Our target is a bacterial type II toxin-antitoxin mRNA interferase toxin of the RelE/StbE family.

Here is its sequence: MVETPRFRRMFRKHVRRDPALRVRIEQTLHLMSEDAFAPSLATHKLSGDLFGLLACSCGYDCRIISTIEVDDVAQQEVVLLLSIGTHEEVY

And here is the starting antibody Fv, with each chain numbered sequentially: VH: QVQLVQSGAEVKKPGASVKVSCKASGYDLTKRPMHWVRQAPGQGLEWMGYIISSIGFAKYNEKFKGKATMTSDTSASTAYMELSSLRSDDTAVYYCARLHGDTVSFGYWGQGTTVTVSS VL: DIVMTQSPSTLSASVGDRVTITCKASQSISKHLAWYQQKPGKAPKLLISDASSLLSGVPSRFSGSGSGTEFTLTISSLQPDDFATYFCQQGYQLPLTFGQGTKLEIK

Modelled complex:
């Protein structure tokens, strides 16, 4: 699983605003590293402007935007983390 | 009204690079992804990818990874696509395009930029 | 990749004719299909989204139908302005793919 600079920045911002979410978000990231489509994540394909990307839940009004990319070096799929925040912030 | 205006035609030699621009007006470039589509002479259309300017992320058709690089300058309301290591089979018209409403259909197109690669 | 196959590749017709162009997808794309018209030297113009939704400003003689793997574009009474090349495009999954085109020529 690979984090973008935007994801890291938005993660820090979201946690600073609501520190109680840190543990929940970290648990979500751990679960995603094992199975990005685990049922509790509610992972789904996005439509419209974010077509081709994925969203999953990281708690109440918490969304992680991701995509699956091929790692050229390892020749395997990786989950790339693009953004995190409230429904309004990421959509 | 939405308008996409592209840079002018380019003639290049094999091995060179070219950067095509697409200036967007009538909407905020950070609010909608910009797609790129090519059309070789007498051929159909090929989707190349898109860029989401607000997050600086580009999603590429695997066919064009390593060939195309999509970027944007939001202060200039302009998207860019650079083609590297040009070959004669990169000769085509390159379009920028934007989706119609909530559909995955291209309702707005630039006028096209002809890139000709010849020895 | 989802392969979009159009038929016929070329169609000769006269003003006033009813014409039908077919697009087949290599797997189900639900209703996520667009139709475009393209004239020489011009960018494509979107006519129909989501298989059957006609865009504003497109003449009502154009209609689209289909779902799953088979789709049709119909022009009920061909006008001089309609001689062009037509493309279908699936919007179901990446990479987005287009049909090879149908050239509609004057008979």
């Amino acid at each position: 699983m690979v984090e973008t600079p935007r994801f890291r920045r938005m993660f820090r911002k979201h946690v600073r605003r609501d520190p109680a979410l840190r543990v929940r978000i970290e648990q979500t990231l751990h679960l995603m590293s094992e199975d990005a489509f685990a049922p509790s994540l509610a992972t789904h394909k996005l439509s419209g402007d974010l077509f081709g990307l994925l969203a999953c839940s990281c708690g109440y009004d918490c969304r992680i935007i991701s995509t699956i990319e091929v790692d050229d070096v390892a020749q395997q799929e990786v989950v790339l983390l693009l953004s995190i925040g409230t429904h309004e912030e990421v959509y | 009204q939405v308008q996409l205006v592209q840079s002018g035609a380019e003639v290049k030699k094999p091995g060179a690079s070219v950067k095509v621009s697409c200036k967007a007006s009538g909407y905020d470039l950070t609010k909608r992804p910009m797609h790129w589509v090519r059309q070789a002479p007498g051929q159909g259309l090929e989707w190349m990818g898109y860029i989401i300017s607000s997050i600086g992320f580009a999603k590429y058709n695997e066919k064009f990874k390593g060939k195309a690089t999509m970027t944007s300058d939001t202060s200039a309301s302009t998207a860019y696509m650079e083609l590297s290591s040009l070959r004669s089979d990169d000769t085509a018209v390159y379009y920028c395009a934007r989706l119609h409403g909530d559909t995955v259909s291209f309702g707005y197109w630039g006028q096209g930029t002809t890139v000709t690669v010849s020895s | 990749d989802i392969v979009m196959t159009q038929s016929p590749s070329t169609l000769s017709a006269s003003v006033g004719d009813r014409v039908t162009i077919t697009c087949k997808a290599s797997q189900s794309i639900s209703k996520h299909l667009a139709w475009y018209q393209q004239k020489p030297g011009k960018a494509p113009k979107l006519l129909i989204s989501d298989a059957s939704s006609l865009l504003s400003g497109v003449p009502s003689r154009f209609s689209g139908s289909g779902s799953g793997t088979e789709f049709t574009l119909t022009i009920s009474s061909l006008q001089p302005d309609d001689f062009a090349t037509y493309f279908c495009q699936q919007g179901y999954q990446l990479p987005l793919t287009f049909g090879q085109g149908t050239k509609l020529e004057i008979k």

Every structure and binding outcome you will meet was computed by a model, and none was measured at the bench.

We began with L:L96N in CDR-L3 (L: and H: mark the antibody's light and heavy chains, and target residues have no prefix). It came out behind in the prediction. The leucine had rested against the target's F51, and with asparagine the model could not place the antibody reliably. A polar amide was probably a poor partner for that aromatic ring.

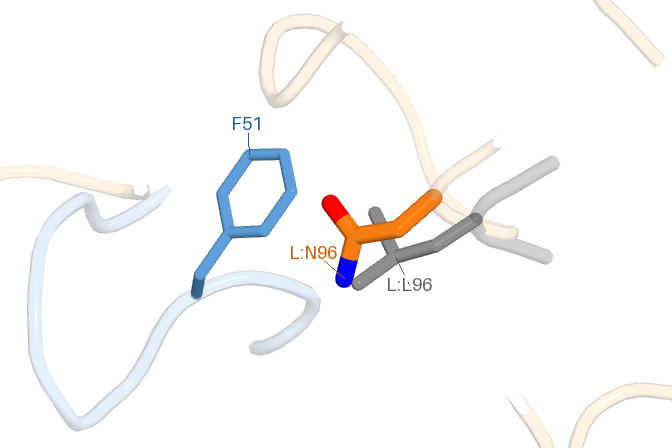
L:L96N beside F51, with the old side chain in gray, the new one in orange and the target in blue. These views use one predicted model apiece and draw its polar contacts as dashes; the description keeps to bonds found in a majority of the models.

Next came H:P33Y in CDR-H1, and computed binding went down sharply. The proline had sat against D49, while the tyrosine variant gave no trustworthy arrangement to inspect. One plausible reading is that the large ring had too little room.

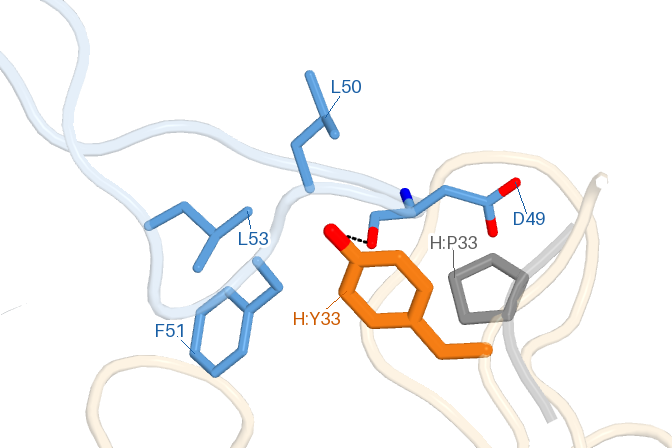
H:P33Y with the target's D49, L50, F51 and L53.

In CDR-H3, H:D102E left the prediction about where it was. Aspartate had only grazed G48, and the longer glutamate did the same. The starting antibody remained the best design so far.

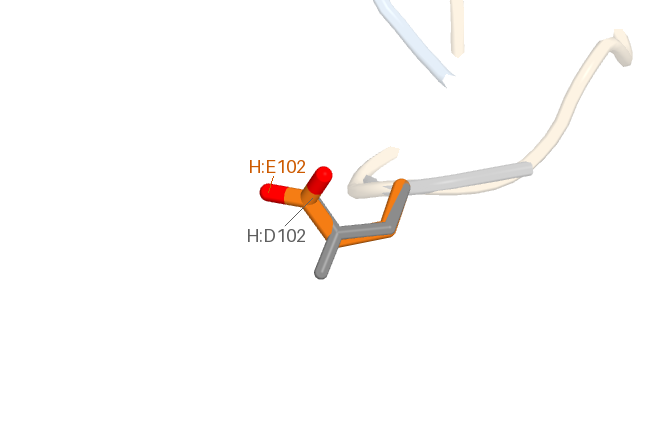
H:D102E, with no target residue near enough to draw.

Back in CDR-H1, H:R32H was predicted to stabilize the complex. Arginine had leaned on D49 and formed a salt bridge with it; histidine kept the packing and made a hydrogen bond instead. Perhaps a compact partner suited this aspartate better than a long, flexible, charged one. The swap was carried forward.

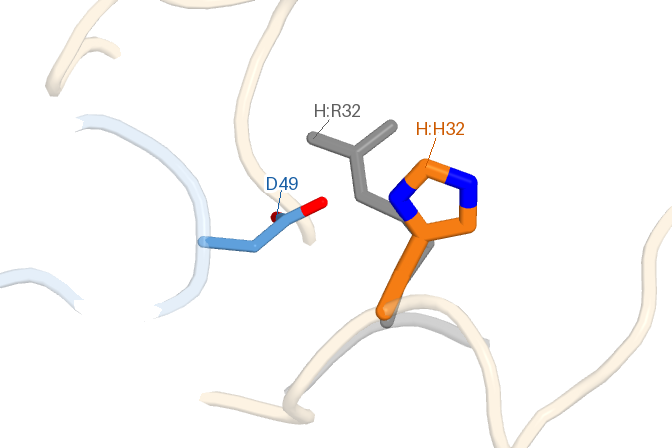
H:R32H next to the target's D49.

One residue along, H:P33S brought a predicted gain and was also kept. Proline had simply packed against D49. Serine held that contact, hydrogen-bonded to the side chain and backbone of D49, and engaged it through its own backbone too. Remember that proline has neither a hydroxyl nor a backbone NH, so this new bonding capacity likely mattered. Nearby, H:I52 met L50, H:L99 met G48, and H:F57 gained L53 while letting go of L80.

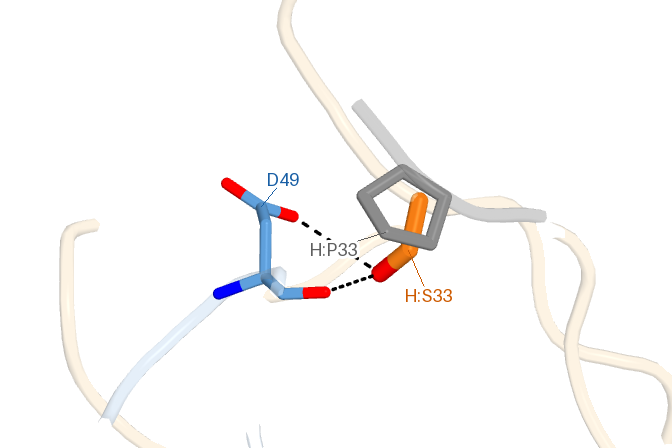
H:P33S alongside the target's D49.

The next step, H:V104W in CDR-H3, produced a large predicted loss. Valine had lain against F51, whereas tryptophan covered F51 and G52, and further packing appeared elsewhere. But look at CDR-H1: H:H32 lost its hold on D49, and the backbone of H:S33 no longer bonded to that aspartate. The bulky ring seems to have shifted the antibody at their expense.

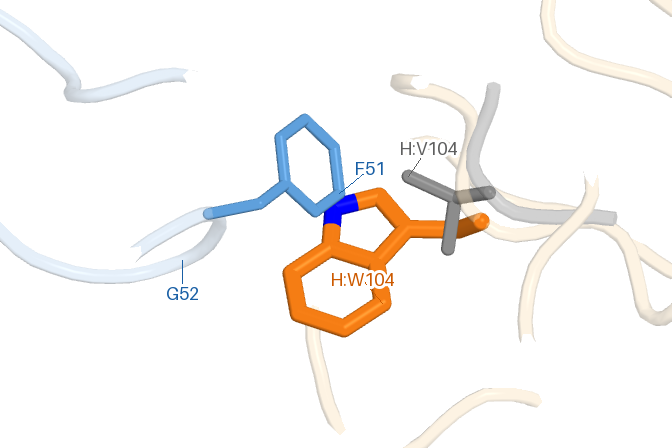
H:V104W with F51 and G52, the earlier antibody overlaid on the new pose.

With H:S33H, the design came out far behind in the prediction. Serine's hydrogen bonds to D49 gave way to a complex the model could not settle. Histidine can hydrogen-bond too, so I suspect its size was the trouble.

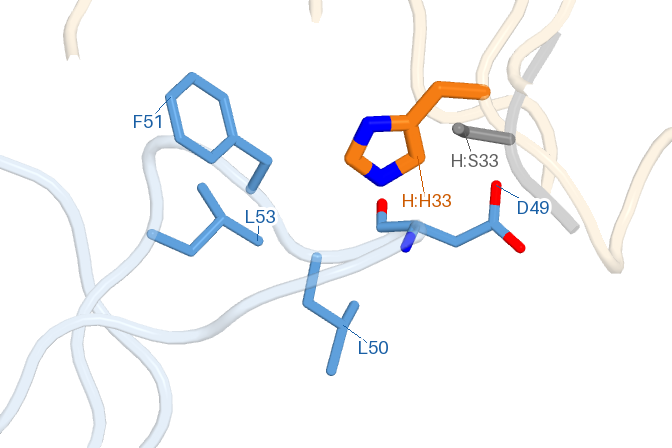
H:S33H among the target's D49, L50, F51 and L53.

Over in CDR-H2, H:K59Y was predicted to destabilize the complex. Lysine had made a hydrogen bond to T67 and a salt bridge to E69, both on a target strand. Tyrosine found no lasting partner, and the framework residue H:K65 lost its own bridge to E69. That suggests a role for positive charge here.

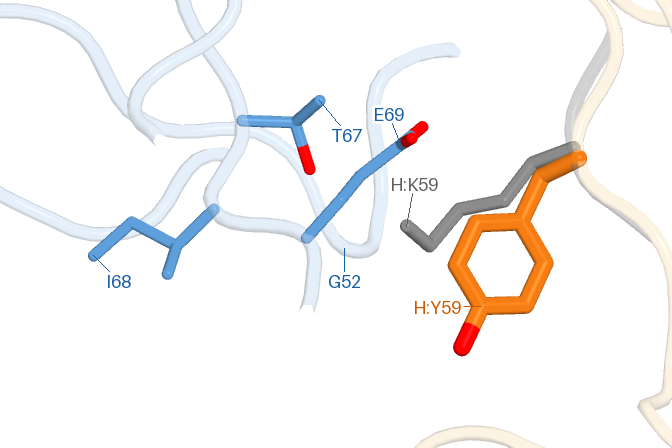
H:K59Y with the target's G52, T67, I68 and E69.

Then came H:S33N, and computed binding fell steeply. Where serine had fitted closely against D49, asparagine yielded no dependable structure. Put this beside tyrosine and histidine, and the position apparently had space only for a small residue.

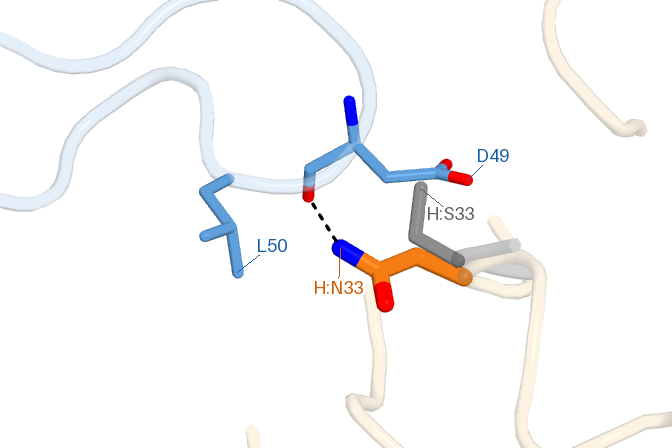
H:S33N near the target's D49 and L50.

H:G56E, in CDR-H2, came out ahead in the prediction. Glycine had made no consistent contact, but glutamate formed salt bridges with R6 and R9 on a target helix. An acid within reach of these arginines was the likely source of the gain, and it joined the best design so far.

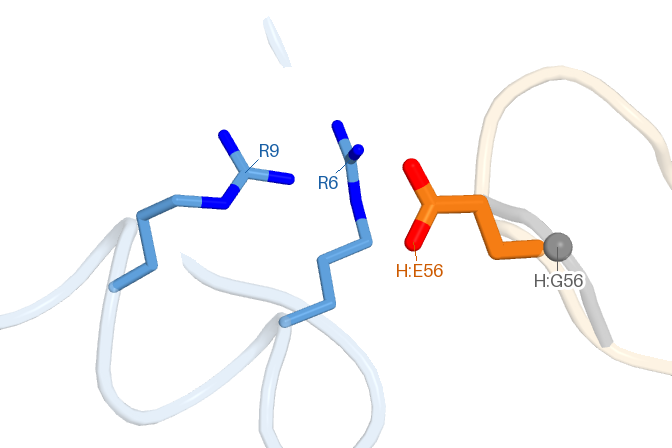
H:G56E facing the target's R6 and R9.

In the same loop, H:I52T sent computed binding down. Isoleucine had spanned L50 and L53, while threonine reached only L50, and a new contact between H:I55 and L50 did not make up the difference. These leucines presumably favored the larger, greasier side chain.

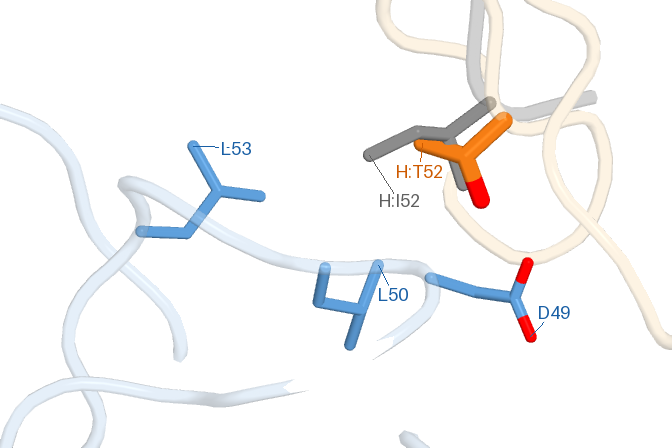
H:I52T with the target's D49, L50 and L53.

Returning to CDR-H3, H:V104F was predicted to destabilize the complex greatly. Phenylalanine kept valine's contact with F51 and added S47 and G48, so the contacts alone do not explain the loss. Taken with tryptophan, it suggests that a large aromatic fitted poorly here, however much surface it touched.

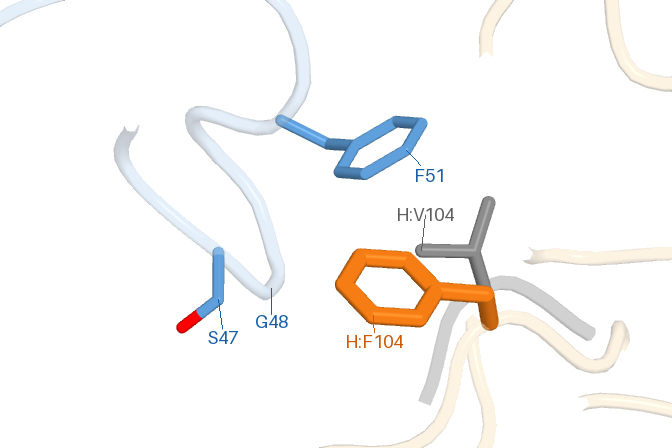
H:V104F against the target's S47, G48 and F51.

The following step combined H:Y50V and H:I55L in CDR-H2, and computed binding went up. Tyrosine had packed against F51 and hydrogen-bonded to its backbone; valine made no persistent contact, and L:L96 also parted from F51. Meanwhile, isoleucine's packing on L82 became leucine's light brush with R6, L50, L53, I65, L82 and S83. These contacts offer no clear reason for the gain, and we cannot credit either swap alone. Both were carried forward.

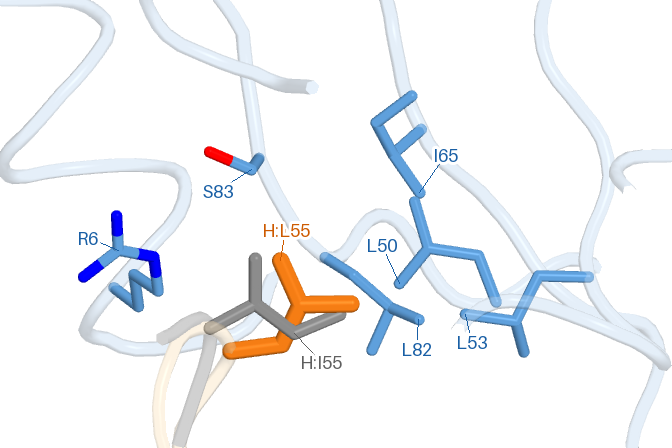
H:I55L amid the target's R6, L50, L53, I65, L82 and S83.

H:K59I registered as a predicted loss. Isoleucine settled against L53 but gave up lysine's hydrogen bonds to T67 and the I68 backbone, along with the E69 salt bridge. Its neighbors suffered too: H:I52 lost L50, H:F57 lost L53, and H:E56 lost its bridge to R6. As with tyrosine, an uncharged residue seemed unable to do lysine's job.

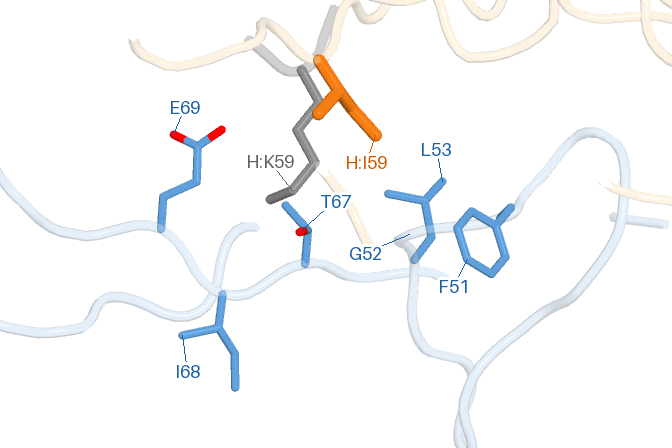
H:K59I with the target's F51 to L53 and T67 to E69.

On the light chain, L:H32N in CDR-L1 made no real difference to the prediction. Neither histidine nor asparagine held a contact with the target, and the histidine stayed.

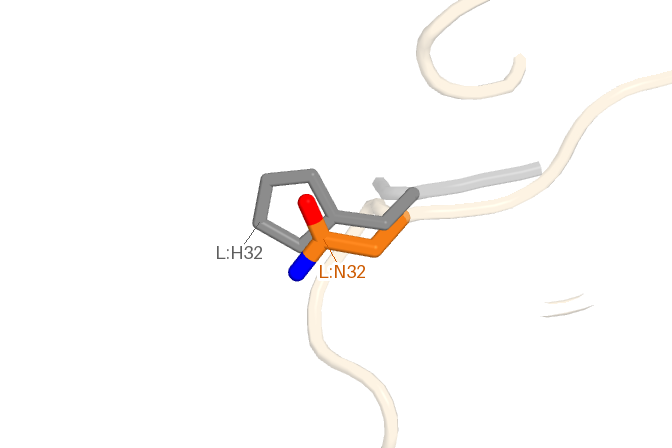
L:H32N, with no target residue in drawing range.

After H:L55G, computed binding dropped a long way. Leucine had only skimmed the surface around L50, L53, I65 and L82, and glycine lost even that. Those faint contacts may have added up, or glycine may have loosened the loop.

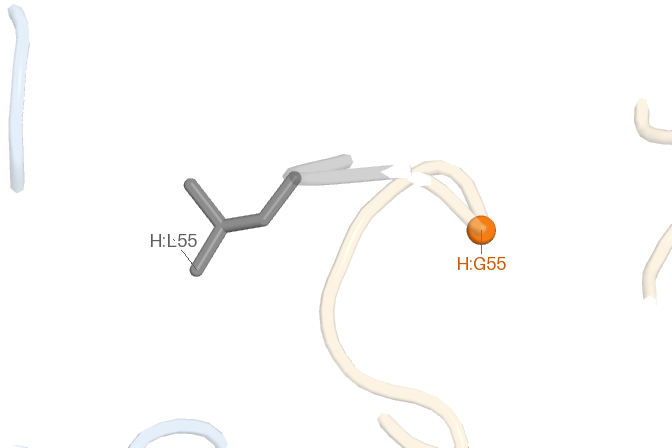
H:L55G, with the earlier antibody overlaid on the new pose and no target residue close enough to show.

In CDR-L3, L:G91S came out about level in the prediction. Glycine and serine each just brushed F51. Although L:L96 regained its packing against that ring, no clear benefit followed, and the swap was left behind.

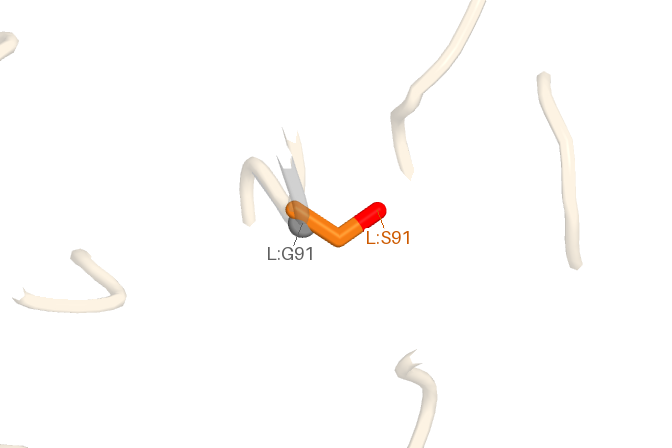
L:G91S, with no target residue near enough to appear.

H:S54R, in CDR-H2, left computed binding essentially unchanged. The hydrogen bond to R6 came from the backbone and survived the swap, while arginine's added packing against Y91 apparently contributed little. Serine was retained.

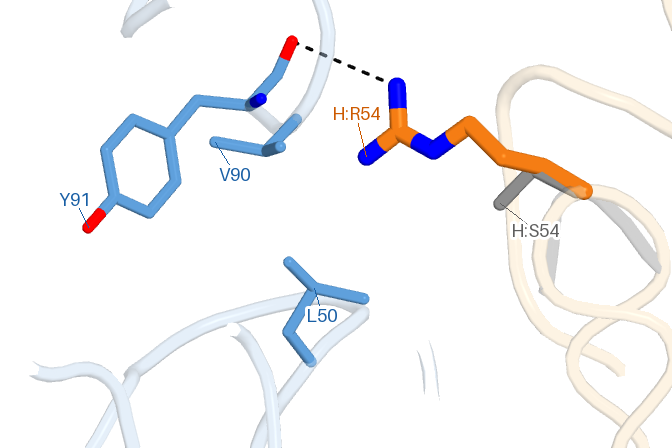
H:S54R with the target's L50, V90 and Y91.

So the best design overall carried H:R32H, H:P33S, H:Y50V, H:I55L and H:G56E. It came out far ahead of the start in the prediction, with a confidently modelled interface.

Here is its sequence: VH: QVQLVQSGAEVKKPGASVKVSCKASGYDLTKHSMHWVRQAPGQGLEWMGVIISSLEFAKYNEKFKGKATMTSDTSASTAYMELSSLRSDDTAVYYCARLHGDTVSFGYWGQGTTVTVSS VL: DIVMTQSPSTLSASVGDRVTITCKASQSISKHLAWYQQKPGKAPKLLISDASSLLSGVPSRFSGSGSGTEFTLTISSLQPDDFATYFCQQGYQLPLTFGQGTKLEIK

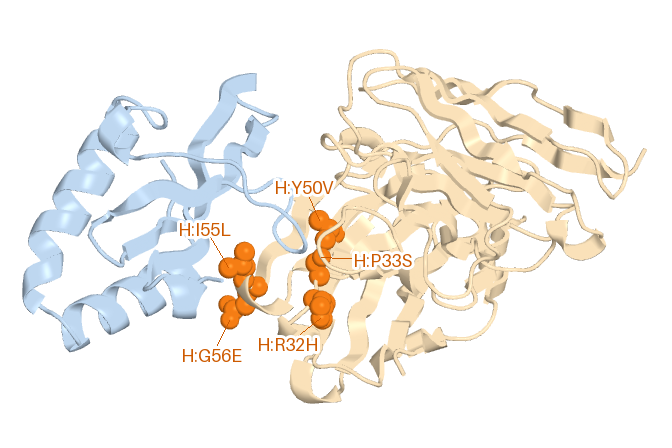
The whole final complex, with the target in pale blue, the antibody in pale orange and side chains that differ from the start as orange spheres.

What, then, did this target want? At D49, the predictions favored compact hydrogen-bonding partners, H:H32 and H:S33. Over the hydrophobic surface they favored nonpolar side chains: H:I52 on L50 and L53, H:F57 across L53, T67, L80 and L82, and H:L55 lying lightly nearby. Around F51, the packing came from the modest aliphatic residues H:V104 and L:L94. Complementary charges completed the interface, with H:E56 facing R6 and R9, and H:K59 and H:K65 facing E69.

The predictions argued against larger residues in place of H:S33, aromatics in place of H:V104, and removing the charge of H:K59. They also disfavored stripping H:L55 to glycine, or making H:I52 or L:L96 polar. Touching more of the target was no guarantee of a predicted gain, so match each side chain's size and chemistry to the patch it faces.